Student: The target is a DUF4406 domain-containing protein from Bacillota: MNKTKYYPLVYICSPFSGDVENNVIKAQKYSRYALDKGNIPIAPHLLFPQFMSDEKERRLAMHFNYVLLGKCEEVWVFGDNISPGMAEELKIAENRNMKIKYIKEVV

The starting antibody Fv, numbered sequentially along each chain, is: VH: EVKLEESGGGLVQPGRSMKLSCVASGFTSKYSWINWVRQSPEKGLEWIAQILILQDESETYYSDSVKGRFTISRDDSKSSVYLQMKNLRSEDMGIYYCTWHENGKLNWGQGTSVTVSS VL: DVVMTQTPLSLPVSLGDQASISCRSSQSMLHDDGYTFVHWYLQKPGQSPKLLIHRDSNRASGVPDRFSGSGSGTDFTLKISRVEAEDLGVYFCSQDYLHSTTFGGGTKLELK

A model of the two together, with the target as the first chain:
Amino acid sequence: MNKTKYYPLVYICSPFSGDVENNVIKAQKYSRYALDKGNIPIAPHLLFPQFMSDEKERRLAMHFNYVLLGKCEEVWVFGDNISPGMAEELKIAENRNMKIKYIKEVV
Amino acid sequence: EVKLEESGGGLVQPGRSMKLSCVASGFTSKYSWINWVRQSPEKGLEWIAQILILQDESETYYSDSVKGRFTISRDDSKSSVYLQMKNLRSEDMGIYYCTWHENGKLNWGQGTSVTVSS
Amino acid sequence: DVVMTQTPLSLPVSLGDQASISCRSSQSMLHDDGYTFVHWYLQKPGQSPKLLIHRDSNRASGVPDRFSGSGSGTDFTLKISRVEAEDLGVYFCSQDYLHSTTFGGGTKLELK
């Protein structure tokens, strides 16, 4: 029986475009890190690309990301650099007055 | 405290070019959303262009009214953002503000006046 | 883009009056993705616009409590409970969406 009944939702904000293969591996590590800290990691860039077309459905997938972002209690930002997509997510999070946490290192 | 100072406005003839500057100081963010917004008696406040400034890259966006004629750019060594305006028309006349989006809010410079007249 | 329509264009008042300014958006500002926020600015003569109300109803630092914002969906209102001389000027509503901001046409609050 778990000691904690409640795991808060946290949005995993990290790069996807560019070096997609490496960015996916990193996003999996970041999601695991958030889970180990007692959270439900929400990483739409690990989910939607599996079944949505980047050419035809990118705007819709981005909209879904923003909906899921709004359901999270916090945003956790990973990596040294902020990508354009991350900056868009952060603008939404700031507009919602959400708690934003910057995570410098994940081994 | 973020401070924005626009410069480069003045009188220009139709069809000519002008370059506006926005010097920005006091930034602490890893990314910056900076805009140009113009104000005229006829159209009121009108968003013109945006630059997203990241560590190693930028993304630029333009309103349809200026696309192909105006170019927004950055110079990090001078902490500056520029608006290069080409083929100016009378409808481009107005006060141009540099704005910065932070924490869900726009921050405004003092504006620089652009007069397009023969 | 979202069009923001302000009424009235001009609002003549006497000092001490209650004033009400309306802003209507061309589409609902109630989105799941967090684009539902309307902002209000005051521009005094010879000055740049200054933020009064952000996220529909939140007063910016230093803004007197005689200013209040309300509304939802497509209809938003700025109210001034008792107009003072420093409140005169042009009021703008606005909204942000990712790469652009759209503004209302402005409302001039002026003495009768």

Tutor: All structures and binding changes here are computed predictions, not measurements.

Student: How does swapping heavy-chain Asp56 to Phe and Gly104 to Asp affect binding?

Tutor: Very negatively, the model predicts. Asp56 originally grazes target Asn81, and Gly104 grazes target Glu94 and Asn95. The mutant cannot be placed reliably, so contacts don't explain the drop.

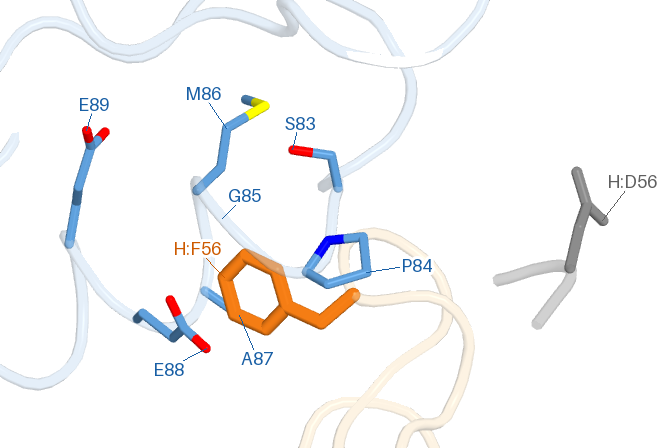
Heavy-chain Asp56 to Phe, overlaid on the earlier pose by target Ser83 through Glu89, with the old side chain gray, the new orange and target residues blue. Only one of the repeated predictions is pictured each time, with dashes for its possible hydrogen bonds; the text counts only contacts that most of the models share.

Student: Is binding better with heavy-chain Ser29 to Ala and Asn103 to Lys, plus light-chain Gly34 to Ile?

Tutor: No, it is predicted to be far worse. Beforehand, Ser29 has no lasting contact, Asn103 skims target Glu94, and Gly34 skims target Arg96. No dependable complex emerges to show which swap matters.

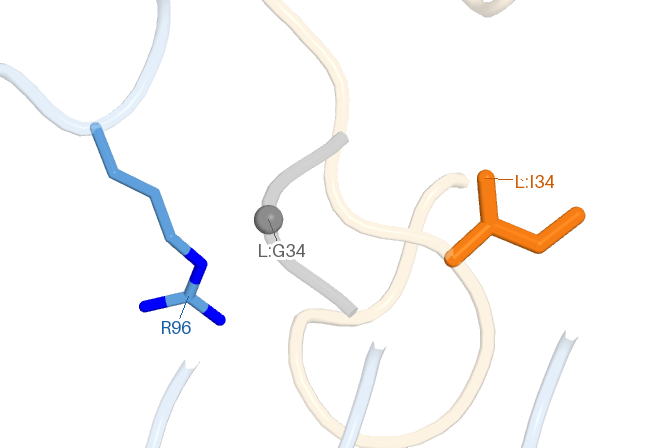
Light-chain Gly34 to Ile, overlaid on the earlier pose by target Arg96.

Student: Would light-chain Gly34 to Ile and Phe37 to Gln leave binding unaffected?

Tutor: No, predicted binding rises, and this becomes the working design. Ile34 rests against target Tyr66 and Ile92, plausibly covering hydrophobic surface that glycine cannot reach. Gln37 only brushes target Asn95 and Arg96, where Phe packs. Light-chain His31 gains target His63, while light-chain His99 loses packing against target Glu88. Neither swap earns the credit alone.

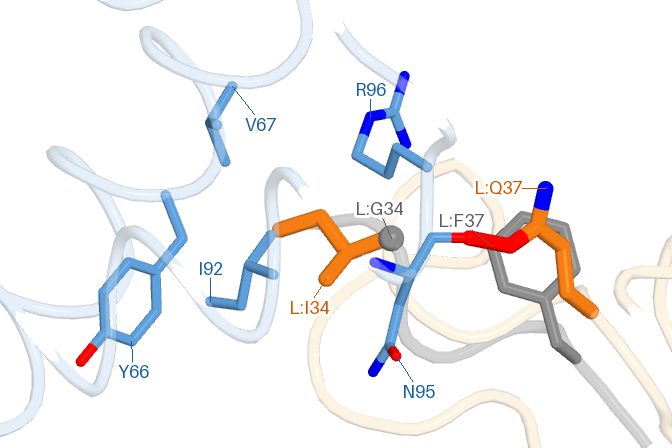
Light-chain Gly34 to Ile and Phe37 to Gln, with target Tyr66, Ile92, Asn95 and Arg96.

Student: Is the mutant with heavy-chain Tyr31 to Met, Trp33 to Tyr and Asn103 to Lys the better binder?

Tutor: No, predicted far worse. Met31 keeps target Ala87 and Leu90 but loses Ile82 and the hydrogen bond to Glu94. Tyr33 keeps target Lys91, trading packing on Ala87 and Glu88 for a bond to Ala87's backbone. Lys103, like Asn, hardly reaches target Glu94. The larger original side chains probably cover this helix better.

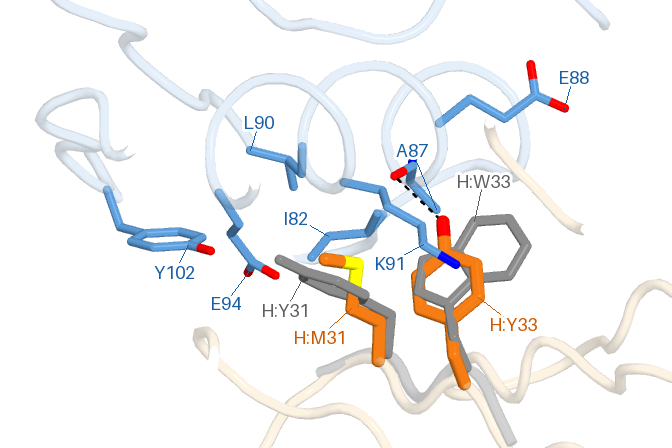
Heavy-chain Tyr31 to Met and Trp33 to Tyr, with target Ile82, Ala87, Lys91 and Glu94.

Student: Do heavy-chain Asn103 to Ala and light-chain Gln37 to Phe reduce binding?

Tutor: Yes, sharply, in the prediction. Asn103 only grazes target Glu94, as Gln37 does target Asn95 and Arg96. The mutant's placement is uncertain, leaving the loss unexplained.

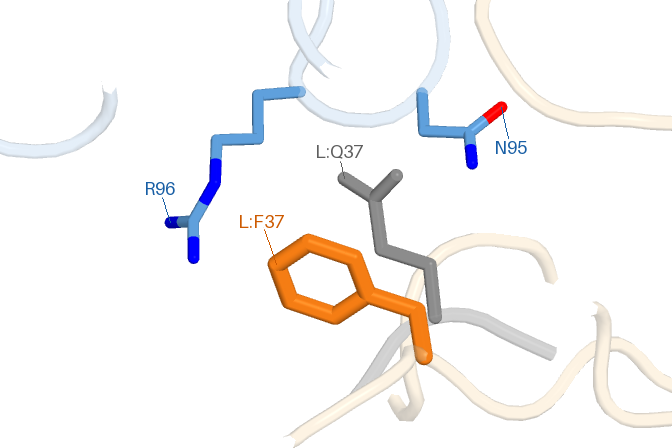
Light-chain Gln37 to Phe, with target Asn95 and Arg96.

Student: Would heavy-chain Trp33 to Asn, Leu54 to Lys and Glu57 to Ile make binding weaker or stronger than the working design's?

Tutor: Much weaker, by prediction, with no trustworthy pose. Trp33 normally covers target Ala87, Glu88 and Lys91, Leu54 covers target Ile82 through Pro84, and Glu57 meets that proline. Polar replacements at 33 and 54 may sacrifice nonpolar packing.

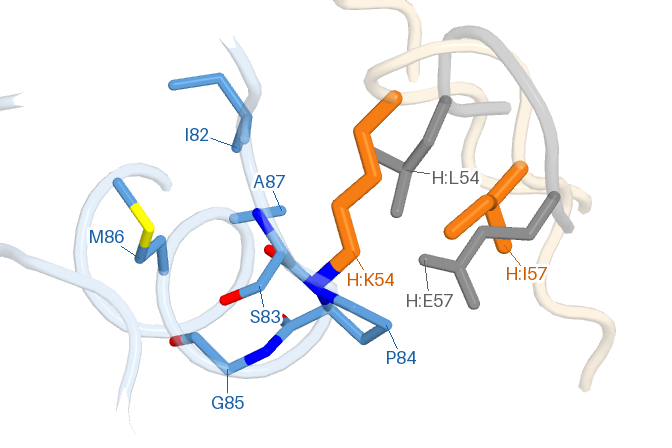
Heavy-chain Leu54 to Lys and Glu57 to Ile, overlaid on the earlier pose by target Ile82 through Ala87.

Student: What's the effect of heavy-chain Gly104 to Pro with light-chain Asp33 to Gln and Ile34 to Val?

Tutor: Negative, as modelled. Pro104 loses glycine's faint contacts. Gln33 meets target Val67 but drops a backbone hydrogen bond to Arg96. Val34 keeps target Tyr66, exchanging Ile92 for His63 and Val67. Heavy-chain Asn103 gains a bond to target Glu94's backbone, apparently without making up the losses.

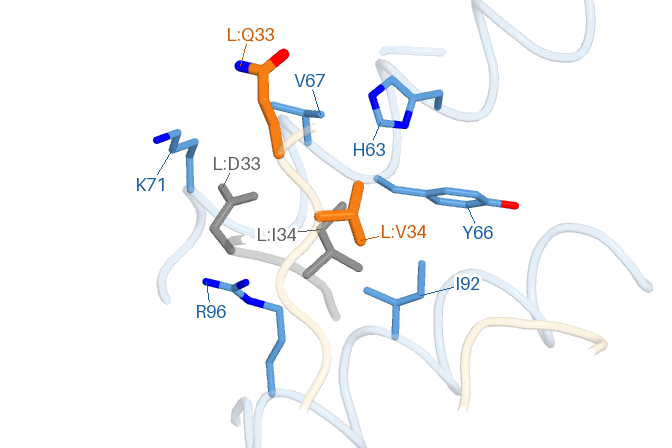
Light-chain Ile34 to Val and Asp33 to Gln, with target His63, Tyr66, Val67, Ile92 and Arg96.

Student: Does it bind better with heavy-chain Leu54 to Asp and light-chain Ile34 to Asp and His99 to Arg?

Tutor: No, far worse in the model, which finds no convincing complex. Both aspartates replace hydrophobic packing residues, and burying charge there is probably costly. His99's hydrogen bond to target Glu88 is also at risk.

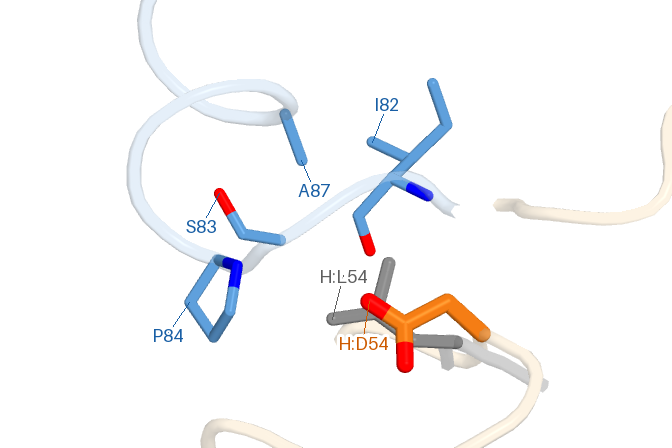
Heavy-chain Leu54 to Asp, overlaid on the earlier pose by target Ile82, Ser83 and Pro84.

Student: Is binding unaffected by heavy-chain Leu54 to Ile and light-chain Leu30 to Gly?

Tutor: No, predicted binding drops steeply. Ile54 keeps target Ile82 and Pro84 but loses Ser83, and heavy-chain Glu57 leaves that proline. Gly30 gives up a faint touch on target His63, which light-chain His31 also loses. Either altered branching or a looser loop could be responsible.

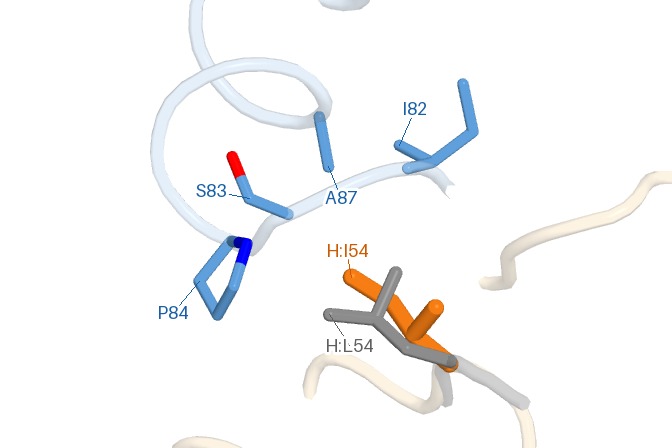
Heavy-chain Leu54 to Ile, with target Ile82, Ser83 and Pro84.

Student: Do heavy-chain Leu52 to Phe and His101 to Tyr give a better binder?

Tutor: No, predicted much worse. Leu52 sits against target Pro84 and Ala87, while His101 meets target Lys91 and hydrogen-bonds to Asn95. Bulkier rings may not fit, though there is no reliable structure to check.

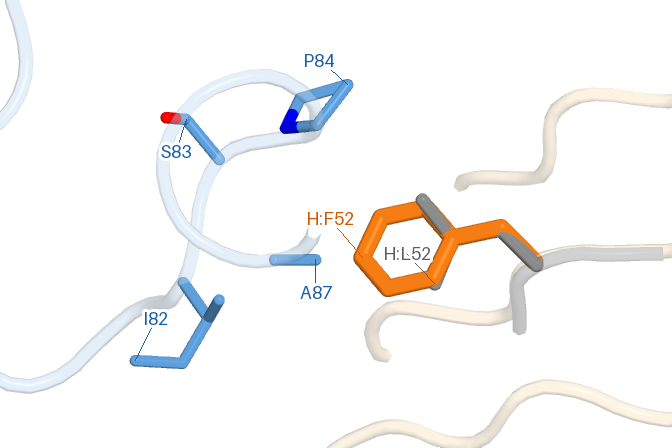
Heavy-chain Leu52 to Phe, overlaid on the earlier pose by target Pro84 and Ala87.

Student: Do heavy-chain Leu52 to Ile and Leu54 to Ile, with light-chain Leu98 to Phe, reduce binding?

Tutor: Yes, computed binding falls greatly. Leu98 normally nestles among target Tyr66, Glu88 and Ile92, with a backbone hydrogen bond to Lys91. The new contacts are uncertain, but all three swaps stay hydrophobic, suggesting that shape matters too.

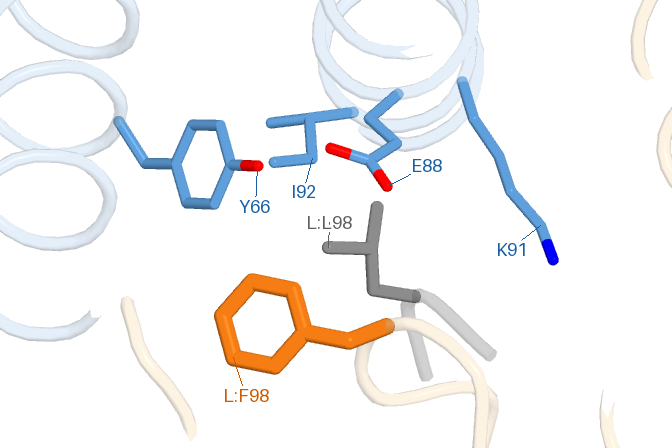
Light-chain Leu98 to Phe, overlaid on the earlier pose by target Tyr66, Glu88, Lys91 and Ile92.

Student: Is binding weaker or stronger with heavy-chain His101 to Arg and light-chain Ile34 to Gly and Gln37 to Phe?

Tutor: It is expected to be far weaker. Arg101 keeps histidine's contacts but puts positive charge beside target Lys91, which may repel it. The other swaps undo the earlier improvement: Phe37 again lies against target Asn95, and Gly34 loses target Tyr66 and Ile92.

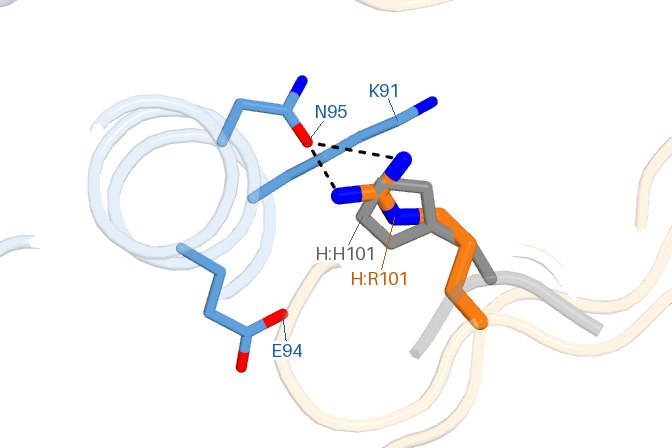
Heavy-chain His101 to Arg, with target Lys91, Glu94 and Asn95.

Student: What's the effect of heavy-chain Tyr31 to Phe and Gln55 to Asn?

Tutor: Strongly negative, as predicted. Phe31 preserves the ring's packing but lacks the hydroxyl that bonds to target Glu94. Position 55 still grazes target Asn81, and light-chain His31 loses target His63. The missing hydroxyl is a likely cause, though it isn't tested alone.

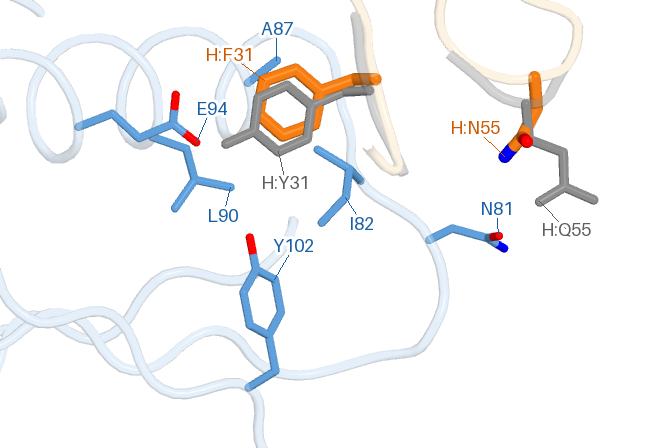
Heavy-chain Tyr31 to Phe and Gln55 to Asn, with target Asn81, Ile82, Leu90 and Glu94.

Student: Is binding better with heavy-chain Gln55 to Ser and light-chain Asp96 to Ser?

Tutor: No, it is modelled as far worse. Ser55 stays marginal, while Ser96 goes from brushing target Asn95 to packing there. Despite new hydrogen bonds elsewhere, heavy-chain Lys30 and Leu54 lose target Ile82, and heavy-chain Trp33 loses target Glu88. That lost packing may outweigh the gains.

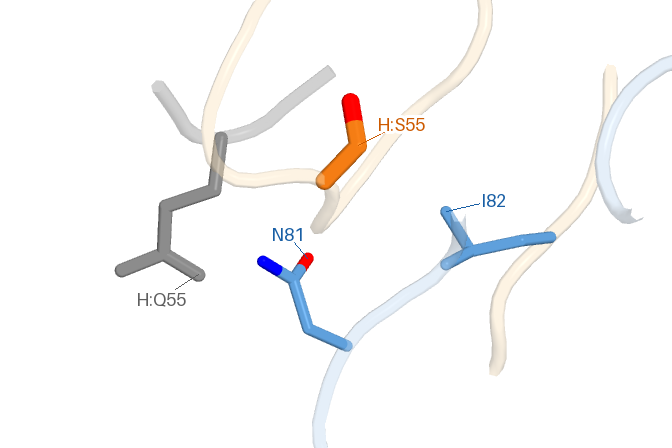
Heavy-chain Gln55 to Ser, with target Asn81 and Ile82.

Student: Would heavy-chain Tyr31 to Asn and light-chain Leu98 to Met leave binding unchanged?

Tutor: No, a large drop is predicted. The shorter Asn31 loses target Leu90 and the Glu94 bond. Met98 keeps target Tyr66 and reaches Arg59, but leaves Glu88, Lys91 and Ile92. Both seem to loosen the hold on the same helix.

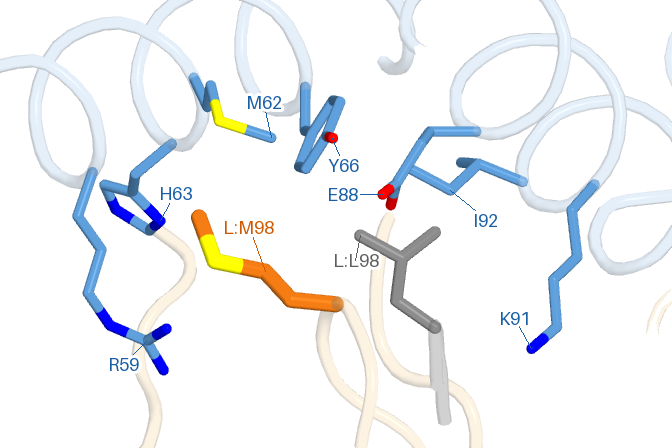
Light-chain Leu98 to Met, with target Arg59, Tyr66, Glu88, Lys91 and Ile92.

Student: Is the mutant with heavy-chain Trp33 to Asn and Leu54 to Gln better?

Tutor: No, predicted far worse, and it has no settled placement. Polar amides probably cannot replace the broad packing around target Pro84 and Ala87.

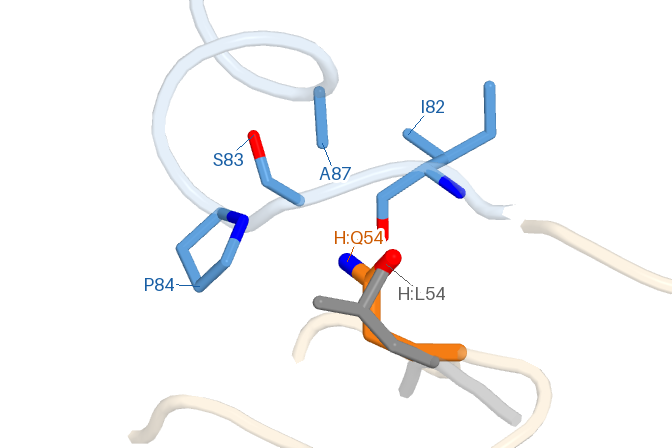
Heavy-chain Leu54 to Gln, overlaid on the earlier pose by target Ile82, Pro84 and Ala87.

Student: Do heavy-chain Tyr31 to Leu and Leu54 to His, plus light-chain Gln37 to Trp, reduce binding?

Tutor: Yes, heavily, according to the model. Leu31 cannot make tyrosine's bond to target Glu94, His54 brings polarity toward target Ile82, and Trp37 adds bulk at a glancing contact. Without a credible pose, these remain possible reasons only.

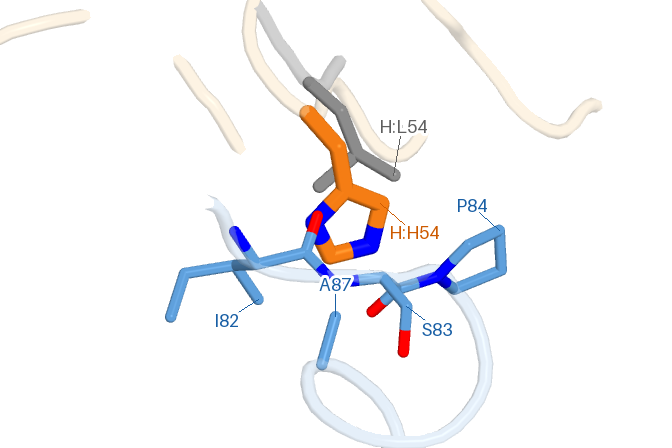
Heavy-chain Leu54 to His, overlaid on the earlier pose by target Ile82, Ser83 and Pro84.

Student: Would heavy-chain Ser32 to Lys with light-chain Met29 to Phe and Tyr97 to Arg make binding weaker or stronger?

Tutor: Stronger, the model predicts, so this becomes the working design. Positions 32 and 29 have no persistent target contact before or after, and Arg97 retains the backbone hydrogen bond to target Lys91. Light-chain Asp33 loses its bond to target Arg96, and heavy-chain Lys30 nears the like-charged target Lys104. These contacts don't explain the gain.

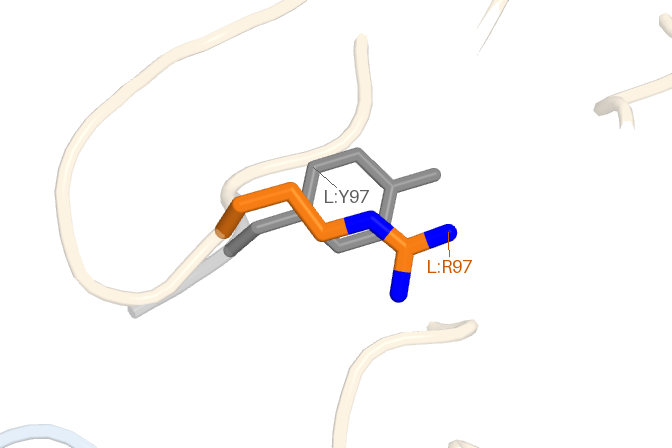
Light-chain Tyr97 to Arg, with no target residue near enough to draw.

Student: Which design is best overall?

Tutor: That one, predicted to bind far better than the start, with a confidently modelled interface. It carries heavy-chain Ser32 to Lys and light-chain Met29 to Phe, Gly34 to Ile, Phe37 to Gln and Tyr97 to Arg: VH: EVKLEESGGGLVQPGRSMKLSCVASGFTSKYKWINWVRQSPEKGLEWIAQILILQDESETYYSDSVKGRFTISRDDSKSSVYLQMKNLRSEDMGIYYCTWHENGKLNWGQGTSVTVSS VL: DVVMTQTPLSLPVSLGDQASISCRSSQSFLHDDIYTQVHWYLQKPGQSPKLLIHRDSNRASGVPDRFSGSGSGTDFTLKISRVEAEDLGVYFCSQDRLHSTTFGGGTKLELK

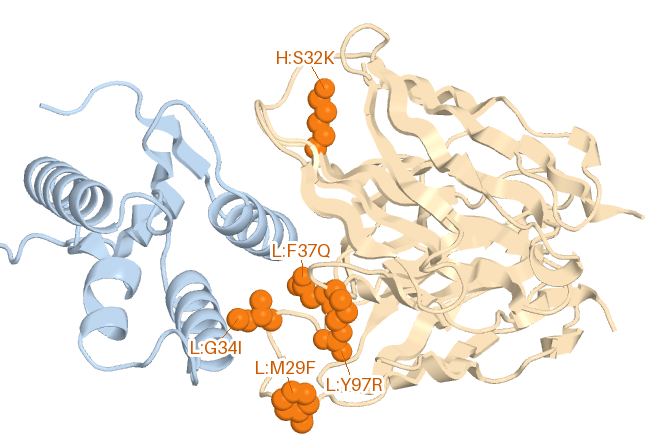
The whole final complex, target pale blue and binder pale orange, with side chains that differ from the start as orange spheres.

Student: What does this target want from a binder?

Tutor: The predictions favor closely fitted packing from target Ile82 to Asn95, supported by hydrogen bonds. On the heavy chain, that means Tyr31 with its hydroxyl toward target Glu94, a broad Trp33 ring, leucines at 52 and 54 around target Pro84, and His101 beside target Lys91. On the light chain, they favor hydrophobic Ile34 and Leu98 against target Tyr66 and Ile92, with His99 bonding to target Glu88.

They disfavor polar or reshaped replacements for those packing residues, and arginine or tyrosine at heavy-chain 101. Because every mutant combines swaps, each single-position preference remains an inference.